Minibinder substitutions against a gammaproteobacterial phosphohistidine phosphatase

Target, phosphohistidine phosphatase: MTRELLILRHGKSDWSTGQADFDRPIKNRGKRGAQRIGLWLLQQNLLPDLVLSSPAARAIVTAQKSCKVMGKNAQDIQADPRIYEADSDELIALLQEVPADIHRVMLVGHNPGLEDLLMDLSKDEVPIPEDGKLLATATLARLTVECEWAGVNLGCAQLLSITRGASLPK

Starting binder, 72 residues: MSEVDRAAAEAGFSPDQAAAYREFAERRVRDKGDSPADALARLEKVRRDPRRTQLRGRYLDEVDPDVLARLR

Structure prediction before any mutation:
């Protein structure tokens, strides 16, 4: 059975609202970036079987906007407070709890933890884009996981692609 | 002086580093149960990671952009 991990960083934050970090929303262009990622996943036949998201407003709204355009119900999103501000080790532990029969997981969260996770799981050196933004907002990394979820650890995955919502049409 | 600020001074962080780290570290202490020293150590581990040398200092992406601009 082929397992895949989709790592999605939340959409562009709106810093003008003055809200606490947990409640900080995304901008409209961040919502559009999330929608473009969701449409791309649908078109590529890469729909996740499990969606895990930080409950922080910017992450959960990103997950919702992406899932809606993929035709997934909002109830398919599992908000897990452990993802909020998690480091790579905490995210690995969470991935180790994924049921064995899940084929594709989408994990929606925050940097620096998501970038560290991408670099920790990838068996090969991850190429850094010229602008220095590995996981920009509304950016999705797709990895094949070469082990069972319970065995997820350093170097267990191969990076297949990194896709920025801002680079996608419509 | 907050517990995070005191821990930052003891660890030898500059005032600018301490200010940039403060909000994230305080949330880790409050919400995740880290000690102040451990919360700061997580951020330093990220900053010092040699894999990040080409990431243009993006280790604080979840920090207010106006705060980040003052650190440059």
């Amino acid at each position: 059975m082929t397992r895949e991990l989709l790592i999605l960083r939340h959409g562009k934050s709106d810093w003008s609202t003055g809200q606490a970090d947990f409640d900080r929303p995304i901008k409209n262009r961040g919502k559009r970036g999330a929608q473009r990622i969701g449409l791309w996943l649908l078109q590529q036949n890469l729909l996740p079987d499990l969606v895990l998201s930080s409950p922080a407003a910017r992450a959960i709204v990103t997950a919702q906007k992406s899932c809606k355009v993929m035709g997934k119900n909002a109830q398919d999103i599992q908000a897990d407070p452990r993802i909020y501000e998690a480091d790579s080790d905490e995210l690995i532990a969470l991935l180790q709890e994924v049921p064995a029969d899940i084929h594709r997981v989408m994990l929606v969260g925050h940097n620096p933890g998501l970038e560290d996770l991408l670099m920790d799981l990838s068996k090969d050196e991850v190429p850094i884009p010229e602008d220095g933004k590995l996981l920009a907002t509304a950016t999705l990394a797709r990895l094949t996981v070469e082990c069972e979820w319970a065995g997820v650890n350093l170097g267990c995955a191969q990076l297949l692609s990194i896709t920025r919502g801002a680079s996608l049409p419509k | 002086m907050s517990e995070v600020d005191r821990a930052a001074a003891e660890a030898g962080f500059s005032p600018d580093q301490a200010a940039a780290y403060r909000e994230f570290a305080e949330r880790r202490v409050r919400d995740k149960g880290d000690s102040p020293a451990d919360a700061l150590a997580r951020l330093e581990k990220v900053r010092r990671d040699p894999r990040r040398t080409q990431l243009r200092g993006r280790y604080l992406d979840e920090v207010d952009p106006d705060v980040l601009a003052r650190l440059r």

The site is largely acidic. Binder helices 2 and 3 meet target E85, D87 and E90. Helix 4 lies along the target helix bearing P112, E115, D116, M119 and D120, and reaches the hydrophobic loop residues I128 and L134. Farther along the chain, the binder meets target R9 and W15.

All structures and binding outcomes here are computed predictions, not measurements. Each mutant is made from and compared with the template, meaning the best design so far.

Mutant 1. For F24->N + R27->Y + L55->H, the predicted effect on binding is strongly unfavorable. In the template, helix 2 residue F24 grazes target E85 and R27 forms salt bridges with target D21 and E85, while L55 in helix 4 rests against target I128 and L134. The mutant cannot be placed reliably. A polar histidine may suit that hydrophobic patch poorly, but the three effects cannot be separated.

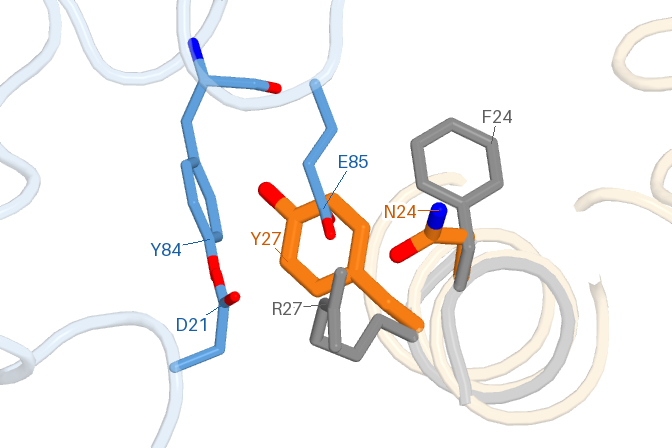
R27->Y and F24->N laid onto the template's pose, with old side chains in gray, new ones in orange, and target D21, Y84 and E85 in blue. The close-ups each come from a single predicted structure, whose polar contacts are dashed; the text goes by what most predictions agree on, which may be fewer bonds.

Mutant 2. Modeling suggests that R51->D + R56->K greatly loosens binding. In the template's helix 4, R51 packs against target M119, hydrogen-bonds to its backbone and pairs with target D120, while R56 only brushes target G132. No dependable pose emerges. Placing an aspartate near target D120 plausibly turns attraction into repulsion, although the lysine may contribute too.

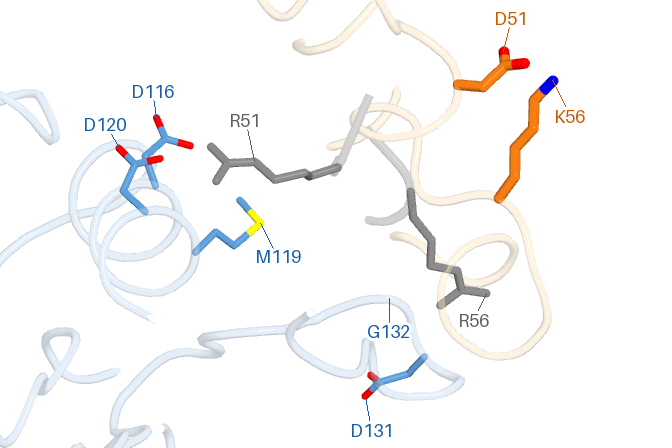
R51->D and R56->K laid onto the template's pose, near target M119, D120 and G132.

Mutant 3. With D31->S, predicted binding stays put. The helix 2 aspartate sits near the like charge of target E85, and serine replaces that pairing with a hydrogen bond. Elsewhere, binder R56 gains a backbone hydrogen bond with target G132, and binder R58 leaves target K133. The local chemistry looks better but brings no clear benefit, so the template stays.

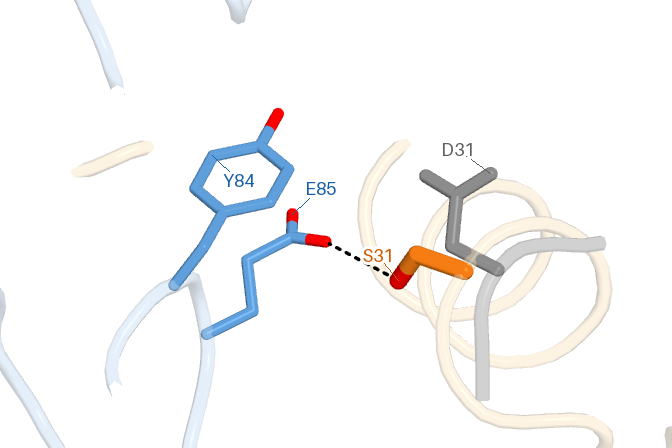
D31->S beside target Y84 and E85.

Mutant 4. Provided V4->I + F24->L is present, the binder's hold is expected to tighten. Position 4 in helix 1 has no steady target contact before or after, and leucine at 24 gives up a faint touch on target E85. Binder R42 now packs against target D87, and binder R58 trades target K133 for a salt bridge with D116. The benefit may be indirect, through repacking within the binder. Both substitutions enter the template.

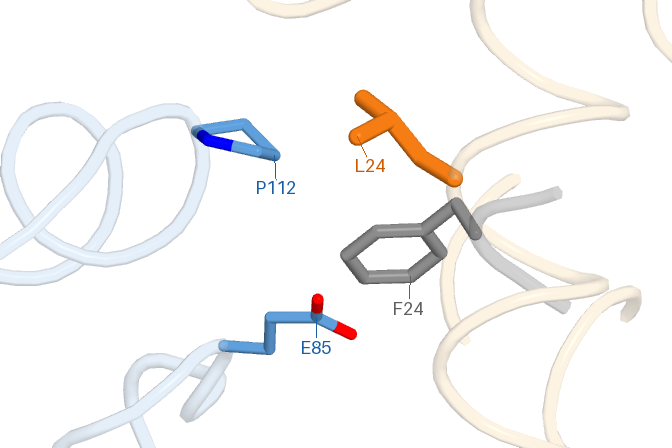
F24->L with target E85 and P112.

Mutant 5. Predicted affinity after G57->N stands about level with that of the template. Neither residue at this helix 4 position holds a contact with the target, which fits the result. Binder R58 picks up packing against target P112 as binder R42 loses its packing against target D87. The template is unchanged.

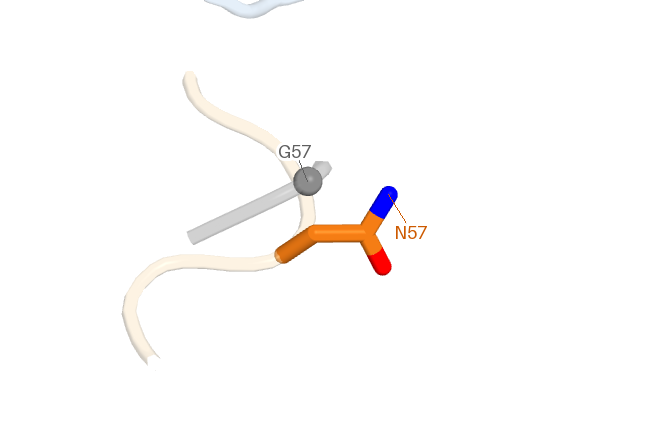
G57->N, with no target residue near enough to draw.

Mutant 6. The computed effect of L55->F + Y59->E + E62->L on binding is strongly unfavorable. All three sit in helix 4. In the template, L55 lies against target E115 and I128, Y59 covers target P112, and E62 pairs with target R9 while touching N111. The mutant has no trustworthy pose. Extra bulk at 55, a new acid facing an acidic helix and lost polarity at 62 are all possible causes.

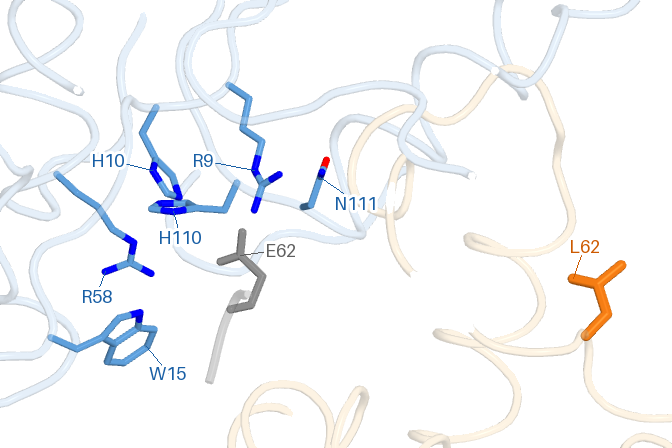
E62->L laid onto the template's pose, among target R9, H10, W15 and N111.

Mutant 7. The modeled complex suggests that E23->Y + G57->N + L60->V tightens binding. Positions 23 in helix 2 and 60 in helix 4 have no lasting target contact in either form, and N57 just grazes target K133. New packing appears between binder D31 and target E85, and between binder R51 and target E125. Since G57->N alone is neutral, the gain probably needs one or both of its partners, though the contacts do not show how. All three are carried forward.

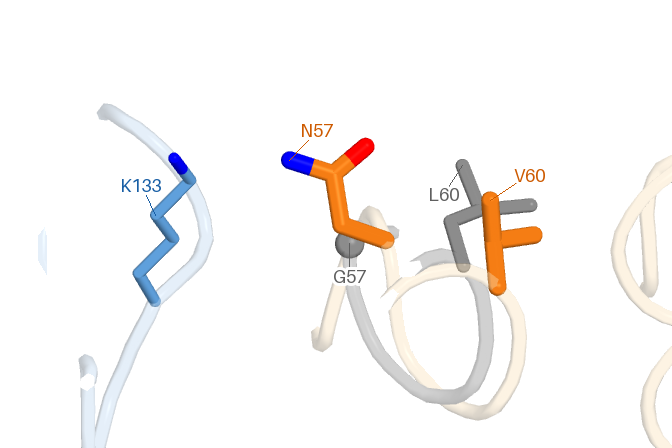
L60->V and G57->N with target K133.

Mutant 8. With K45->Y, predicted binding goes down. The helix 3 lysine only skims target D120, whereas tyrosine packs against both D116 and D120. Meanwhile binder D31 loses its packing with target E85, and binder R51 with target M119. A positive charge probably suits these carboxylates better than an aromatic ring does, even when the ring makes more contact. K45 stays.

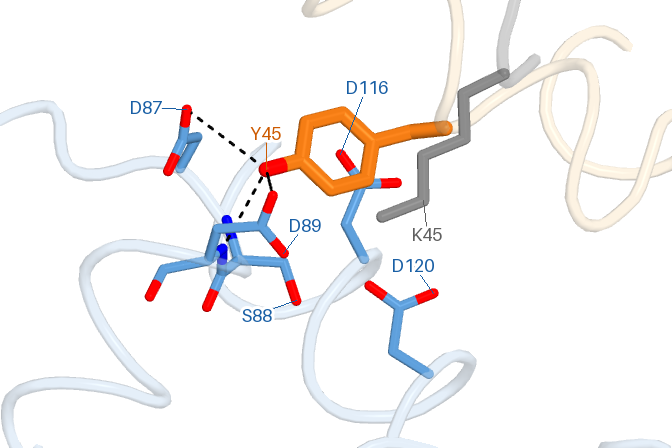
K45->Y near target D87, D89, D116 and D120.

Mutant 9. Once K32->A + L55->K + E62->D is in place, the binder's hold is expected to loosen sharply. Template K32, in helix 2, hydrogen-bonds to the backbone of target R82 and Y84, L55 meets target E115 and I128, and E62 reaches target R9. The mutant's placement is uncertain. Alanine cannot make those hydrogen bonds, lysine brings charge beside target I128, and aspartate has a shorter reach, so any of them could be responsible.

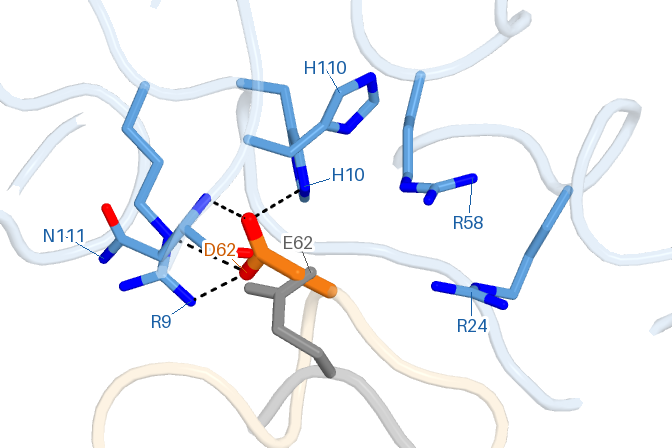
E62->D among target R9, H10, H110 and N111.

Mutant 10. Computed affinity after R56->N + E62->K stands far below that of the template. Binder position 56 loses its backbone hydrogen bond to target G132. Lysine at 62 leaves target R9 and N111 for P112 and a salt bridge with E115. The pose shifts, with binder R42 gaining target E90 and binder R51 losing target E125. Charge reversal beside target R9 may drive the shift, but R56->N could share the blame.

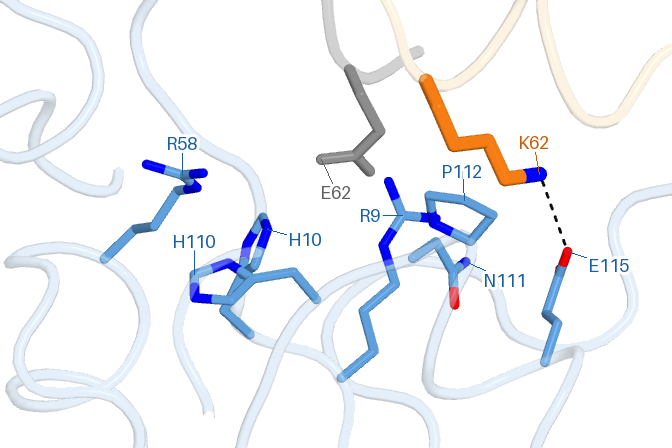
E62->K with target R9, N111, P112 and E115.

Mutant 11. For R52->M + E62->Q, the predicted effect on binding is essentially null. Methionine in helix 4 keeps the packing against target M119 but drops the salt bridges to D116 and D120. Glutamine keeps target N111 but drops the bridge to R9, and binder R58 gains target P112. The bridges seem dispensable in this combination, perhaps because the packing survives. Neither substitution is kept.

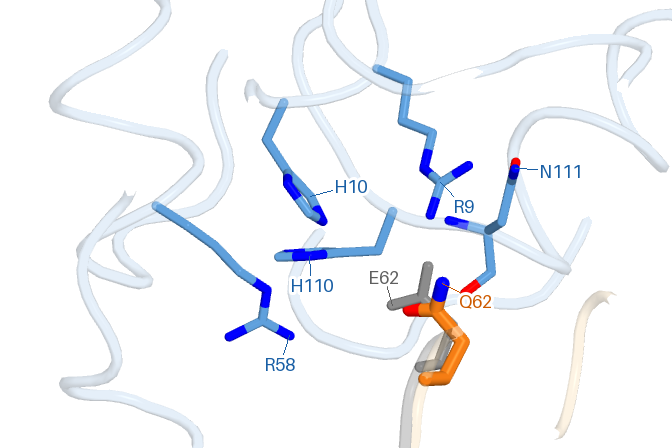
E62->Q near target R9, H10 and N111.

Mutant 12. The modeled complex indicates that R27->H tightens binding. Arginine bridges to target D21 and E85 but also lies near the like charge of target R58. Histidine only brushes target E85. Binder D31 loses its packing there, while binder R28, R51 and L55 gain packing against target D87, I128 and L134, respectively. Relief of repulsion and better seating elsewhere may outweigh the lost bridges. H27 joins the template.

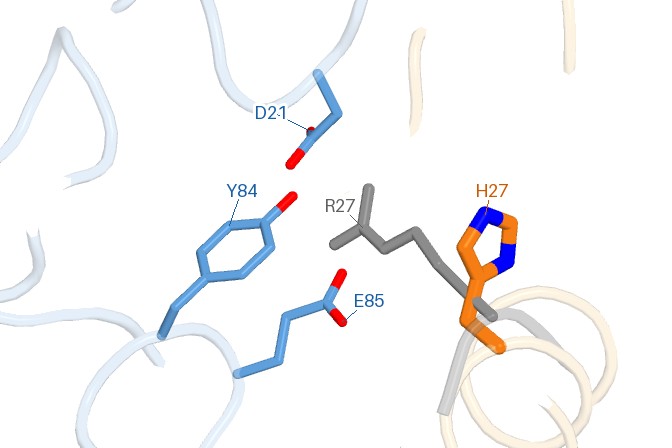
R27->H beside target D21, Y84 and E85.

Mutant 13. With R52->K + Q54->E, predicted binding falls. Lysine keeps the salt bridge to target D120, but merely packs against D116 and loses M119. Glutamate at 54, also in helix 4, retains little of the contact with target I128. Binder K45 switches from target D120 to D89, and binder D49 comes near the like charge of target D120. An added acid on this acidic face and reduced packing may both matter. The template stands.

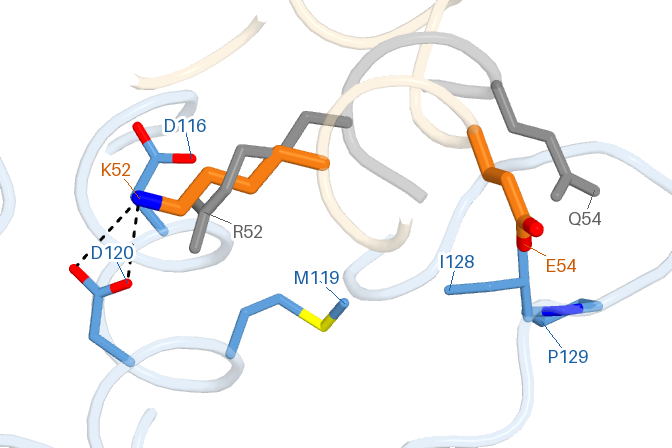
R52->K and Q54->E with target D116, M119, D120 and I128.

Mutant 14. With P36->L present, the binder's grip is expected to hold about steady. This helix 3 position makes no stable target contact as either residue, and no other contact changes. The template keeps its proline.

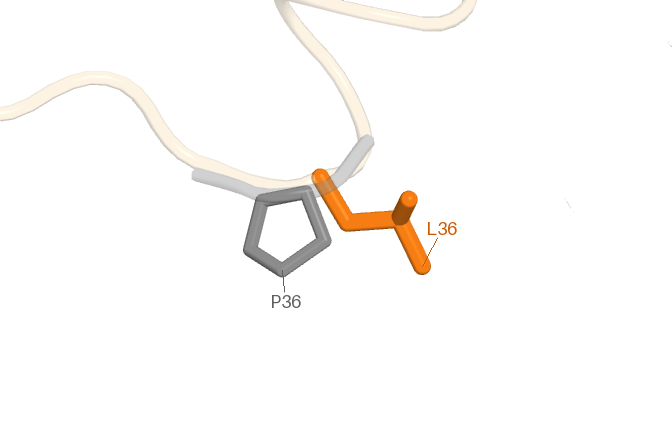
P36->L, with no target residue within drawing distance.

Mutant 15. Predicted affinity after R51->I + R52->P + L55->A stands far below that of the template. Together these helix 4 residues cover target M119, E125, I128 and L134, and R52 bridges to target D116 and D120. No reliable complex results. Proline may disrupt the helix, while the shorter side chains at 51 and 55 probably leave the patch poorly covered.

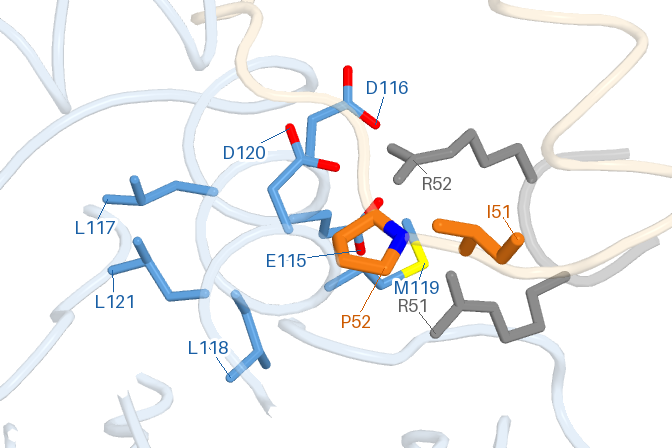
R51->I and R52->P laid onto the template's pose, by target E115, D116, M119 and D120.

The best design is mutant 12, which carries V4->I + E23->Y + F24->L + R27->H + G57->N + L60->V. Its interface is modeled with confidence, and its predicted binding is far better than that of the starting binder.

Final binder: MSEIDRAAAEAGFSPDQAAAYRYLAEHRVRDKGDSPADALARLEKVRRDPRRTQLRNRYVDEVDPDVLARLR

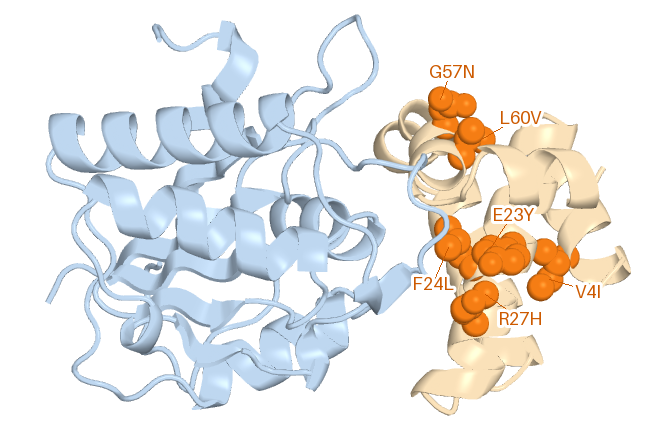
The whole final complex, with the target in pale blue, the binder in pale orange and side chains that differ from the start as orange spheres.

The predictions favor a binder that presents positive side chains to the target's acids. Binder R28 and R42 meet target D87, with R28 also reaching E90, while binder K45, R52 and R58 share target E115, D116 and D120. Binder K32 donates a hydrogen bond to the backbone of target Y84.

They also favor helix 4 covering target M119, I128 and L134, with arginine at 51, a long side chain at 52, neutral glutamine at 54 and leucine at 55. Every mutant that alters binder 51, 55 or 56 fares far worse, though none alters one of them alone. Binder Y59 rests on target P112, and binder D64 and P65 on target W15. Binder position 62 appears to accept glutamate or glutamine beside target R9 and N111.

The predictions argue against tyrosine at binder 45 and, less certainly because these come in combinations, against acids at 51, 54 or 59, lysine at 62 and proline at 52. A salt bridge is not always worth keeping, as histidine outperforms arginine at 27. Positions with little or no target contact also deserve attention, since changes there accompany new contacts elsewhere and tighter predicted binding.